The starting design is a 68-residue minibinder, two helices joined by a long acidic loop, set against archaemetzincin from Saccharolobus islandicus.

Target: MTEMKILIVTLTYIEKSIIDEIVNNLSSYGLEVDILFDSRKYLPISAFNWERLQYDAEKVLSFLKSKYDFNYDSIIFLADSDGYIDGYNFVFGLTIDNFAIIFLNRLREEFYNRKPDLELFMKRVVKEVTHEAGHTLGLGHCNTIGCVMNFSNTVEDVDKKQARFCKNCIYKIENLSKYLQRK

Starting design: DEIVEILQRIIDKMASYLNPRLFNNDAQNGDRDDGGDDGDDDDDDDKFLKILMKILEKLAKILQKLQQ

Folding the sequences together gives this model.
Amino acid sequence: MTEMKILIVTLTYIEKSIIDEIVNNLSSYGLEVDILFDSRKYLPISAFNWERLQYDAEKVLSFLKSKYDFNYDSIIFLADSDGYIDGYNFVFGLTIDNFAIIFLNRLREEFYNRKPDLELFMKRVVKEVTHEAGHTLGLGHCNTIGCVMNFSNTVEDVDKKQARFCKNCIYKIENLSKYLQRK
Amino acid sequence: DEIVEILQRIIDKMASYLNPRLFNNDAQNGDRDDGGDDGDDDDDDDKFLKILMKILEKLAKILQKLQQ
């Protein structure tokens, strides 16, 4: 069975323990996960909205998609920045097709003027990476209590859910994996 | 290369410091909060934030040129 392949591209330094936990969580589902540390891949300042002090996530993703031709089923970028889409005050991440961007800044306690908490940050990052990975693999949002595919409005919502897919979401991923093998 | 990375990090950190202090980012509303009843702060705090905004604007312009 050919496993679905995920590439995680870090555009900033991220602690190895966090990277390891991301890989462990996703690999437990039989997903192949590769990591690319690429400090040369900066968010385009042309996507920075001066009035909001945030990156326009759609512009960021459009730029990243235009610069890369990766042969992966899912490509997830991590940036230590803050992002938005029209109609929302912010987003933790955005997925378009098989490309995702995750904005790490609001997952940090420091954003809320609280003491740094690396363990809490790690738990949040693993949840958001797993969530956006689900989107890149074809999942929508899920209402099963605790499922990582629950929509989260706040970091507290992220803290309430698990880093794991529910049974229905696992079933959908497995069926999507079998479908892509036949191509 | 290193300069672009350093500037990017500075811009991101300054933006993360300034955003909560300049805007009411109550995410429960889904939109930007339209009701700000700001208490009168010392002029020194406002002046400091305005200086930081000017610095951030200059850094963003420099980074834009370096990324072209």
């Amino acid at each position: 069975m050919t496993e679905m392949k995920i590439l995680i591209v870090t555009l900033t330094y991220i602690e190895k323990s966090i990277i390891d936990e991301i890989v462990n969580n996703l690999s437990s589902y039989g997903l192949e996960v590769d990591i690319l540390f690429d400090s040369r891949k900066y968010l385009p300042i042309s996507a920075f909205n001066w009035e909001r002090l945030q990156y326009d996530a759609e512009k960021v993703l459009s730029f990243l998609k235009s610069k890369y031709d990766f042969n992966y089923d899912s490509i997830i970028f991590l940036a230590d920045s803050d992002g938005y889409i029209d109609g929302y005050n912010f987003v933790f991440g955005l997925t378009i097709d098989n490309f995702a961007i995750i904005f790490l800044n609001r997952l940090r306690e420091e954003f809320y003027n609280r003491k740094p908490d690396l363990e809490l940050f790690m738990k949040r990052v693993v949840k958001e990476v797993t969530h956006e990975a689900g989107h890149t693999l074809g999942l929508g949002h899920c209402n099963t209590i605790g499922c990582v595919m629950n929509f989260s409005n706040t970091v507290e919502d992220v803290d309430k859910k698990q880093a794991r897919f529910c049974k229905n979401c696992i079933y959908k991923i497995e069926n999507l994996s079998k479908y892509l093998q036949r191509k | 290369d290193e300069i672009v990375e350093i500037l990017q990090r500075i811009i991101d950190k300054m933006a993360s410091y300034l955003n909560p202090r300049l805007f009411n980012n109550d995410a429960q509303n889904g939109d930007r909060d339209d009701g700000g009843d700001d208490g009168d702060d010392d002029d020194d705090d406002d002046k400091f934030l305005k200086i930081l905004m000017k610095i951030l604007e200059k850094l963003a312009k420099i980074l834009q040129k370096l990324q072209q």

Helix 1 lies along target Y42, I45, F48 and F111, with binder Q8 and D12 hydrogen bonding to target Y55. Helix 2 covers target I45, W50 and L53, and the loop reaches target N89. Below, residues are the binder's unless marked as the target's. All structures and changes in binding are computed, not measured.

## Mutant 1

Predicted binding after V4T, Q8L and N25D is better than that of the starting design. D25 turns a glancing contact with target R106 into a salt bridge and meets target N89 and F90. In helix 1, T4 leaves target Y42, and L8 cannot hydrogen bond to target Y55. The charge pair may outweigh these losses, but no substitution is isolated. This mutant becomes the current lead.

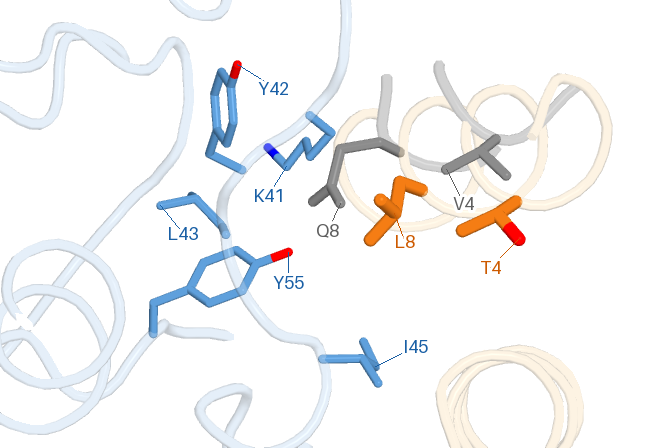
Q8L and V4T near target Y42, I45 and Y55, with old side chains gray, new ones orange and target residues blue. Throughout, dashed lines are the polar contacts of just the one model drawn; the discussion ignores those that don't recur across predictions.

## Mutant 2

Binding-wise, the S16N, A60T mutant is predicted to be improved. N16 keeps serine's hydrogen bond to target N105 and adds one to the backbone of target D80. In helix 2, where alanine only grazes target I45, T60 fits against target I45, F48 and W50. Either longer side chain may help, and both carry forward.

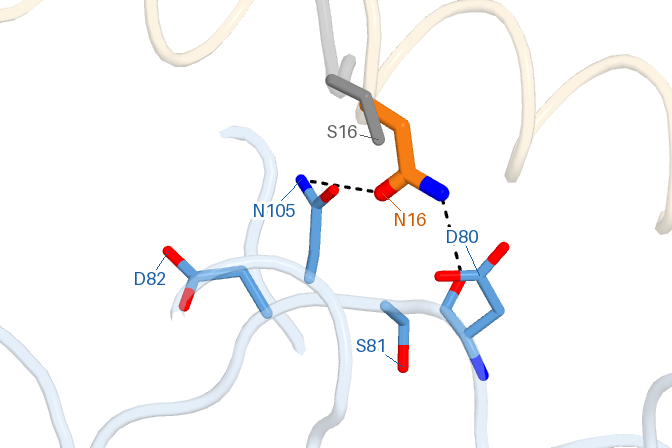
S16N near target D80 and N105.

## Mutant 3

Following N16Y, D25Q and M53F, the modelled complex shows essentially unchanged binding. Y16 trades hydrogen bonds for packing against target N105, R108 and F111. Q25 loses the salt bridge but meets target Y112, and F53 adds target E51. New packing may offset lost polar contacts. The current lead stays.

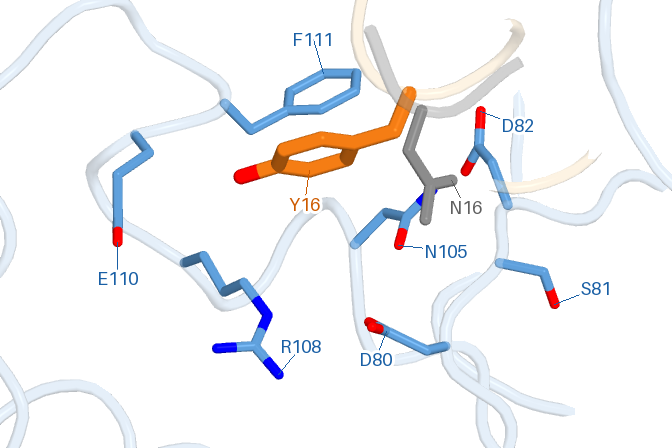
N16Y near target N105, R108 and F111.

## Mutant 4

Against the current lead, P20G computes as far worse and is dropped. P20 rests on target F111 at the end of helix 1, whereas the mutant cannot be placed reliably. Glycine removes both the ring and its backbone restraint, and either loss could matter.

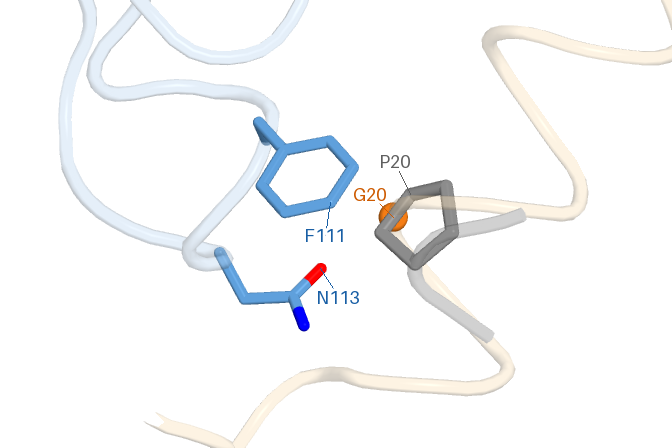
P20G near target F111 and N113.

## Mutant 5

The predicted outcome of Q64K is a more stable complex. In helix 2, K64 still lies against target I45 and bonds to the backbone of target F48, but lacks glutamine's bond to the backbone of target I45. These contacts do not explain the gain. K64 joins the current lead.

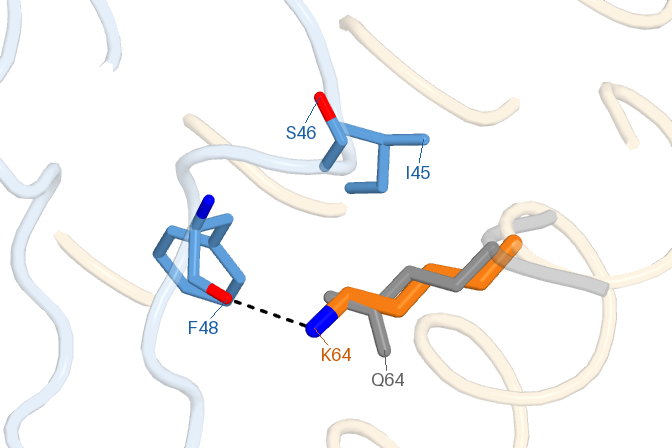
Q64K near target I45, S46 and F48.

## Mutant 6

After D12R and D41G, predicted binding is far worse than the current lead's. D12 hydrogen bonds to target Y55, while D41 in the loop has no lasting partner. The mutant finds no dependable pose, and neither substitution is kept.

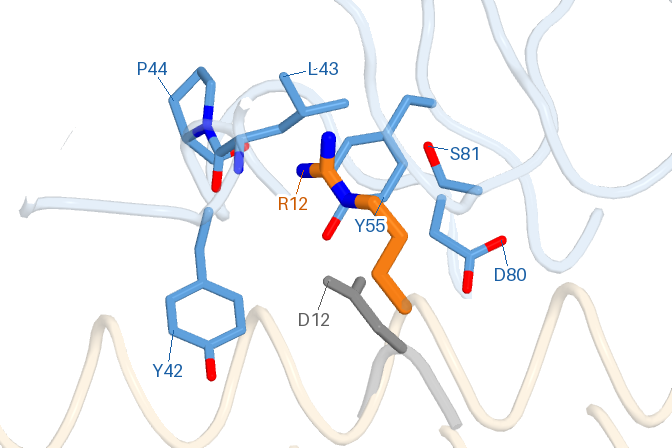
D12R laid onto the earlier design's pose, near target Y55, D80 and S81.

## Mutant 7

The N24M, E57R, Q67E mutant is severely impaired in predicted binding. Position 24 makes no steady contact either way, R57 stays on target W50, and E67 adds a bond to the backbone of target S46. D25 slips off target F90, which hardly explains so large a drop. The current lead stands.

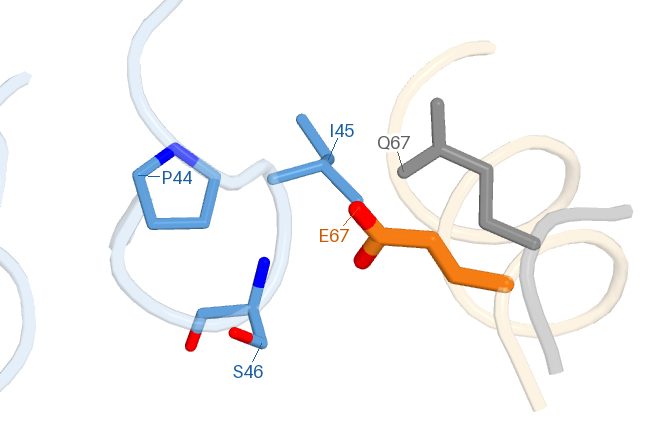
Q67E near target I45 and S46.

## Mutant 8

Following D12R alone, the complex shows greatly impaired predicted binding, with no reliable pose. D41G is therefore unnecessary for the drop in mutant 6. Long, positive arginine probably cannot replace a short hydrogen-bond acceptor beside target Y55. D12 stays.

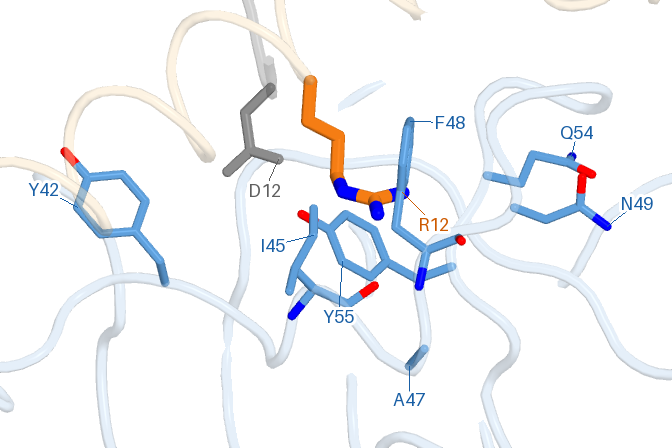
D12R laid onto the earlier design's pose, near target F48 and Y55.

## Mutant 9

N19Y versus the current lead gives a far worse prediction. Y19 exchanges a hydrogen bond to target D82 for one to target R106, while farther along helix 1, E5, L8 and R9 lose contacts with target Y42. The bulky ring may shift the helix. N19 is retained.

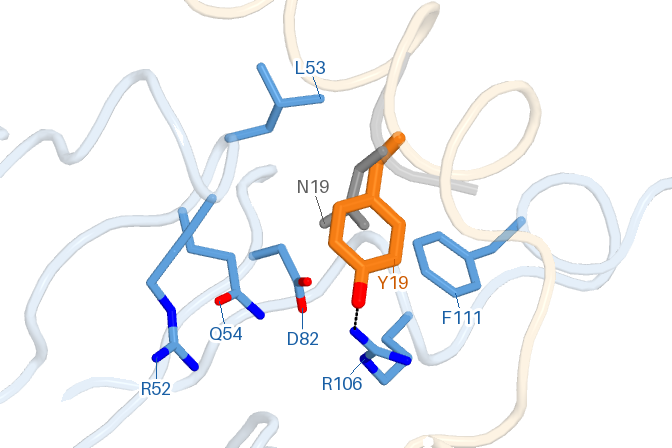
N19Y near target L53, D82, R106 and F111.

## Mutant 10

N16R is predicted to destabilize the complex. R16 gains a salt bridge with target D80 but leaves target N105, which serine, asparagine and tyrosine all touch. That departure, or the loop's lost backbone bonds to target N89 and N153, may outweigh the charge pair. N16 stays.

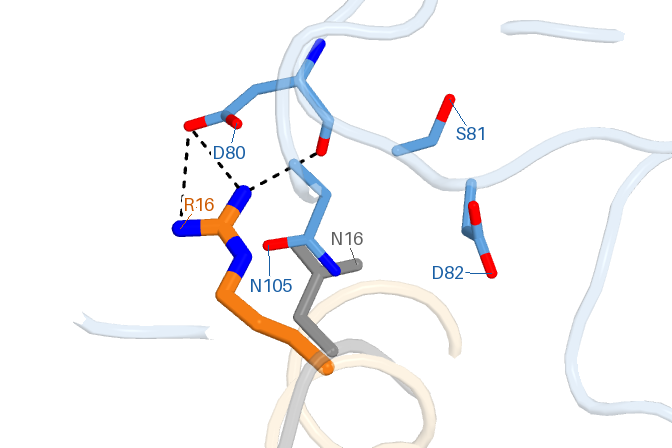
N16R near target D80 and N105.

## Mutant 11

Expected binding after A15L and L63P falls far below the current lead's. A15 sits on target F48 and L63 on target I45, but the mutant has no trustworthy placement. Leucine may crowd the interface, or proline may break helix 2. Both are discarded.

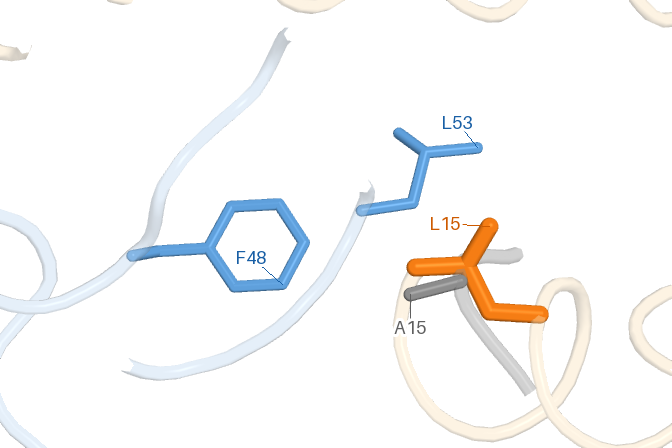
A15L near target F48 and L53.

## Mutant 12

In predicted binding, the L8H mutant is improved. H8 preserves leucine's packing against target Y42 and I45 and adds hydrogen bonds to target Y55 and the backbone of target L43. The backbone of E5 also bonds to target Y42. A polar ring seems to suit this partly hydrophobic patch, and H8 enters the current lead.

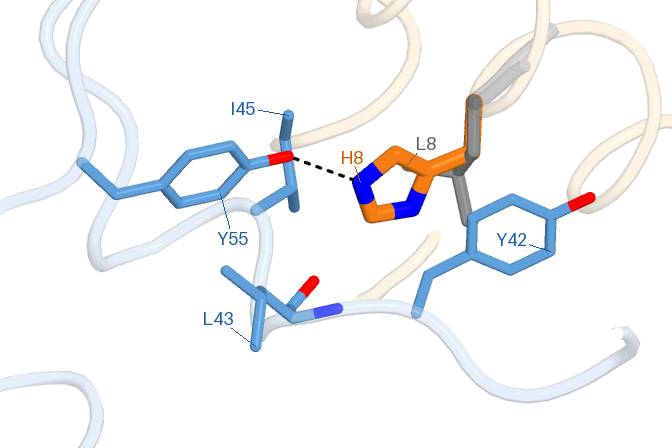
L8H near target Y42, L43, I45 and Y55.

## Mutant 13

Following R9E and Q67E, modelled binding is about the same. E9 still lies on target Y42, and position 67 still only brushes target I45. H8 loses its hydrogen bonds without evident cost, so they may not fully explain its benefit. Neither substitution carries forward.

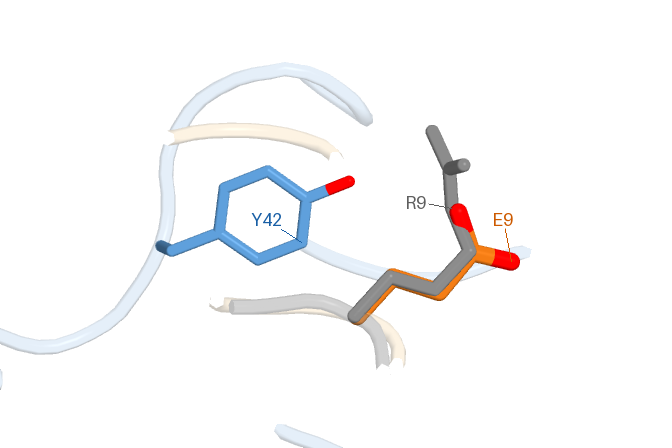
R9E beside target Y42.

## Mutant 14

Against the current lead, E5D with E57R computes as roughly equivalent. The shorter D5 loses the salt bridge to target R40 but holds target Y42, and R57 rests on target W50 as glutamate does. The bridge appears dispensable. The current lead is unchanged.

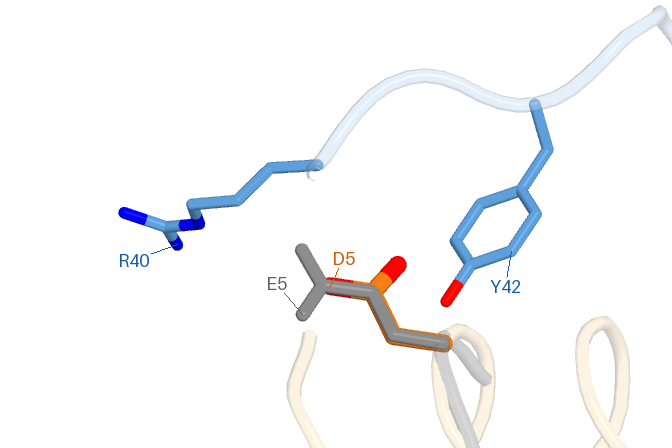
E5D near target R40 and Y42.

## Mutant 15

R9E alone is predicted to leave the complex about as stable. E9 keeps the contact with target Y42 and adds a hydrogen bond to it. Either charge seems acceptable against this ring, and R9 remains.

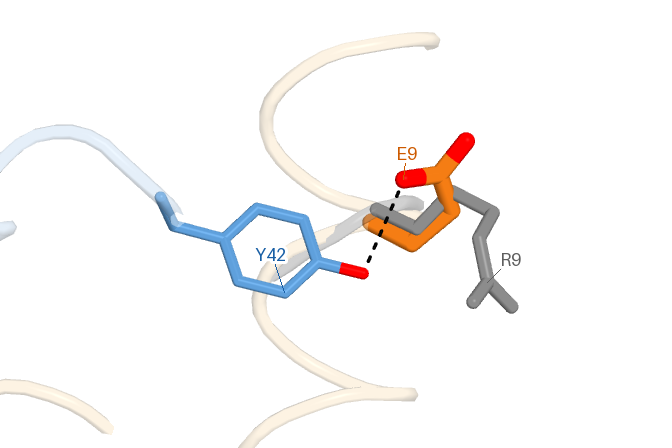
R9E beside target Y42.

## Mutant 16

Predicted binding after D12R, now alongside H8, is worse than the current lead's. R12 leaves target Y55 for a salt bridge with target D80, and H8 loses its contact with target I45 and its bond to target Y55. The new pairing apparently cannot compensate, so D12 stays.

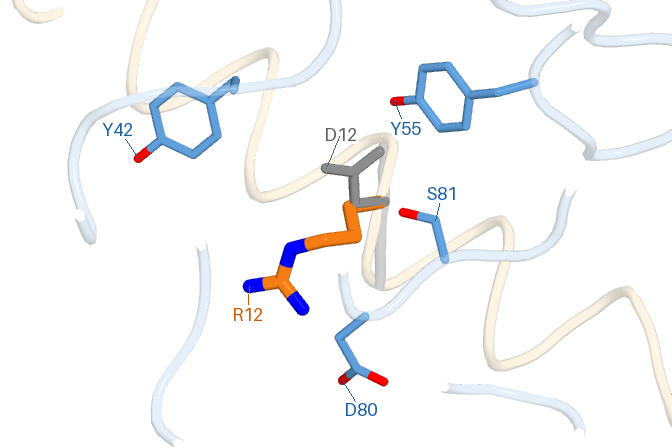
D12R near target Y55 and D80.

## Mutant 17

Binding-wise, the E5D, L56V, Q67E mutant is predicted to be little changed. D5 again loses target R40, V56 keeps leucine's contact with target F48, and E67 skims target I45. H8's hydrogen bonds again disappear. Nothing is carried forward. Tolerance of Q67E here and E57R in mutant 14 casts suspicion on N24M in mutant 7, though the backgrounds and combinations differ.

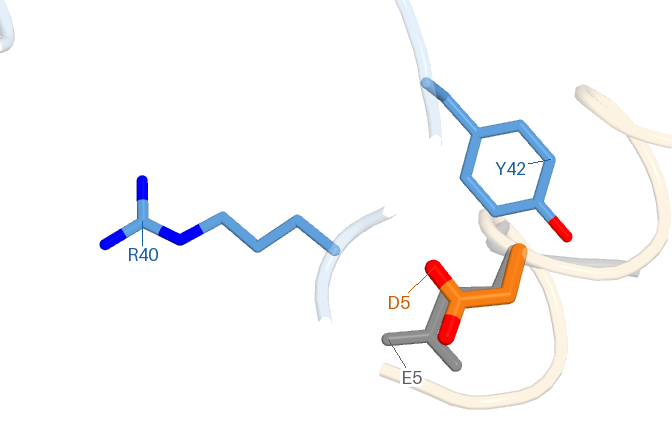
E5D near target R40 and Y42.

## Mutant 18

The computed outcome of E57W with Q67I is a strongly destabilized complex, whose pose is uncertain. In the current lead, E57 lies against target W50 and Q67 hardly reaches target I45. Tryptophan may be too bulky, but its effect is not separated from isoleucine's. Both are dropped.

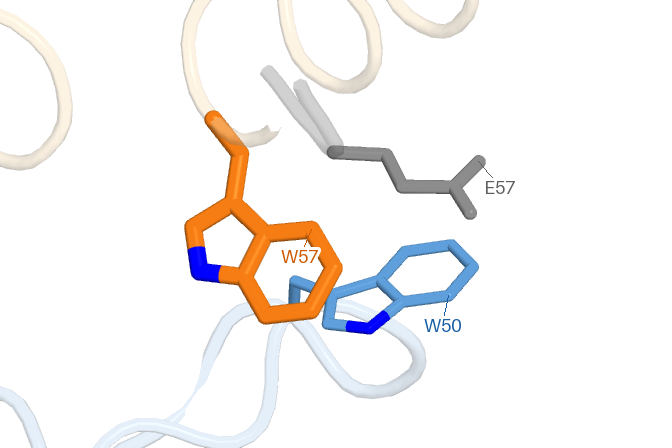
E57W laid onto the earlier design's pose, beside target W50.

## What the target wants

The best design overall is mutant 12, carrying V4T, Q8H, S16N, N25D, A60T and Q64K. It is predicted to bind far better than the start, with a confidently modelled interface.

Final design: DEITEILHRIIDKMANYLNPRLFNDDAQNGDRDDGGDDGDDDDDDDKFLKILMKILEKLTKILKKLQQ

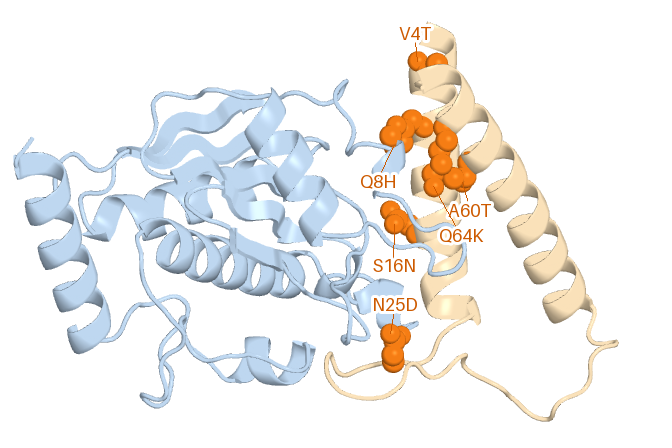
The final complex, target pale blue and binder pale orange, with side chains that differ from the start as orange spheres.

Along helix 1, the predictions favor histidine at 8 against target Y42 and I45, aspartate at 12 facing target Y55, and proline at 20 on target F111. They favor compact amides at 16 and 19, bonding to target D80, N105 and D82.

The hydrophobic patch of target I45, F48, W50 and L53 is covered by I11, A15, F23, M53, L56, T60 and L63, with lysine preferred to glutamine at 64. In the loop, acidic D25 pairs with target R106, while backbone groups bond to target N89 and N153. Support for D25 and T60 comes only from combined substitutions.

Positions 5 and 9 tolerate the polar alternatives tried. The predictions disfavor arginine at 12 or 16, even when it pairs with target D80, along with tyrosine at 19 and glycine at 20. They also disfavor the combinations A15L with L63P, E57W with Q67I, and N24M with E57R and Q67E.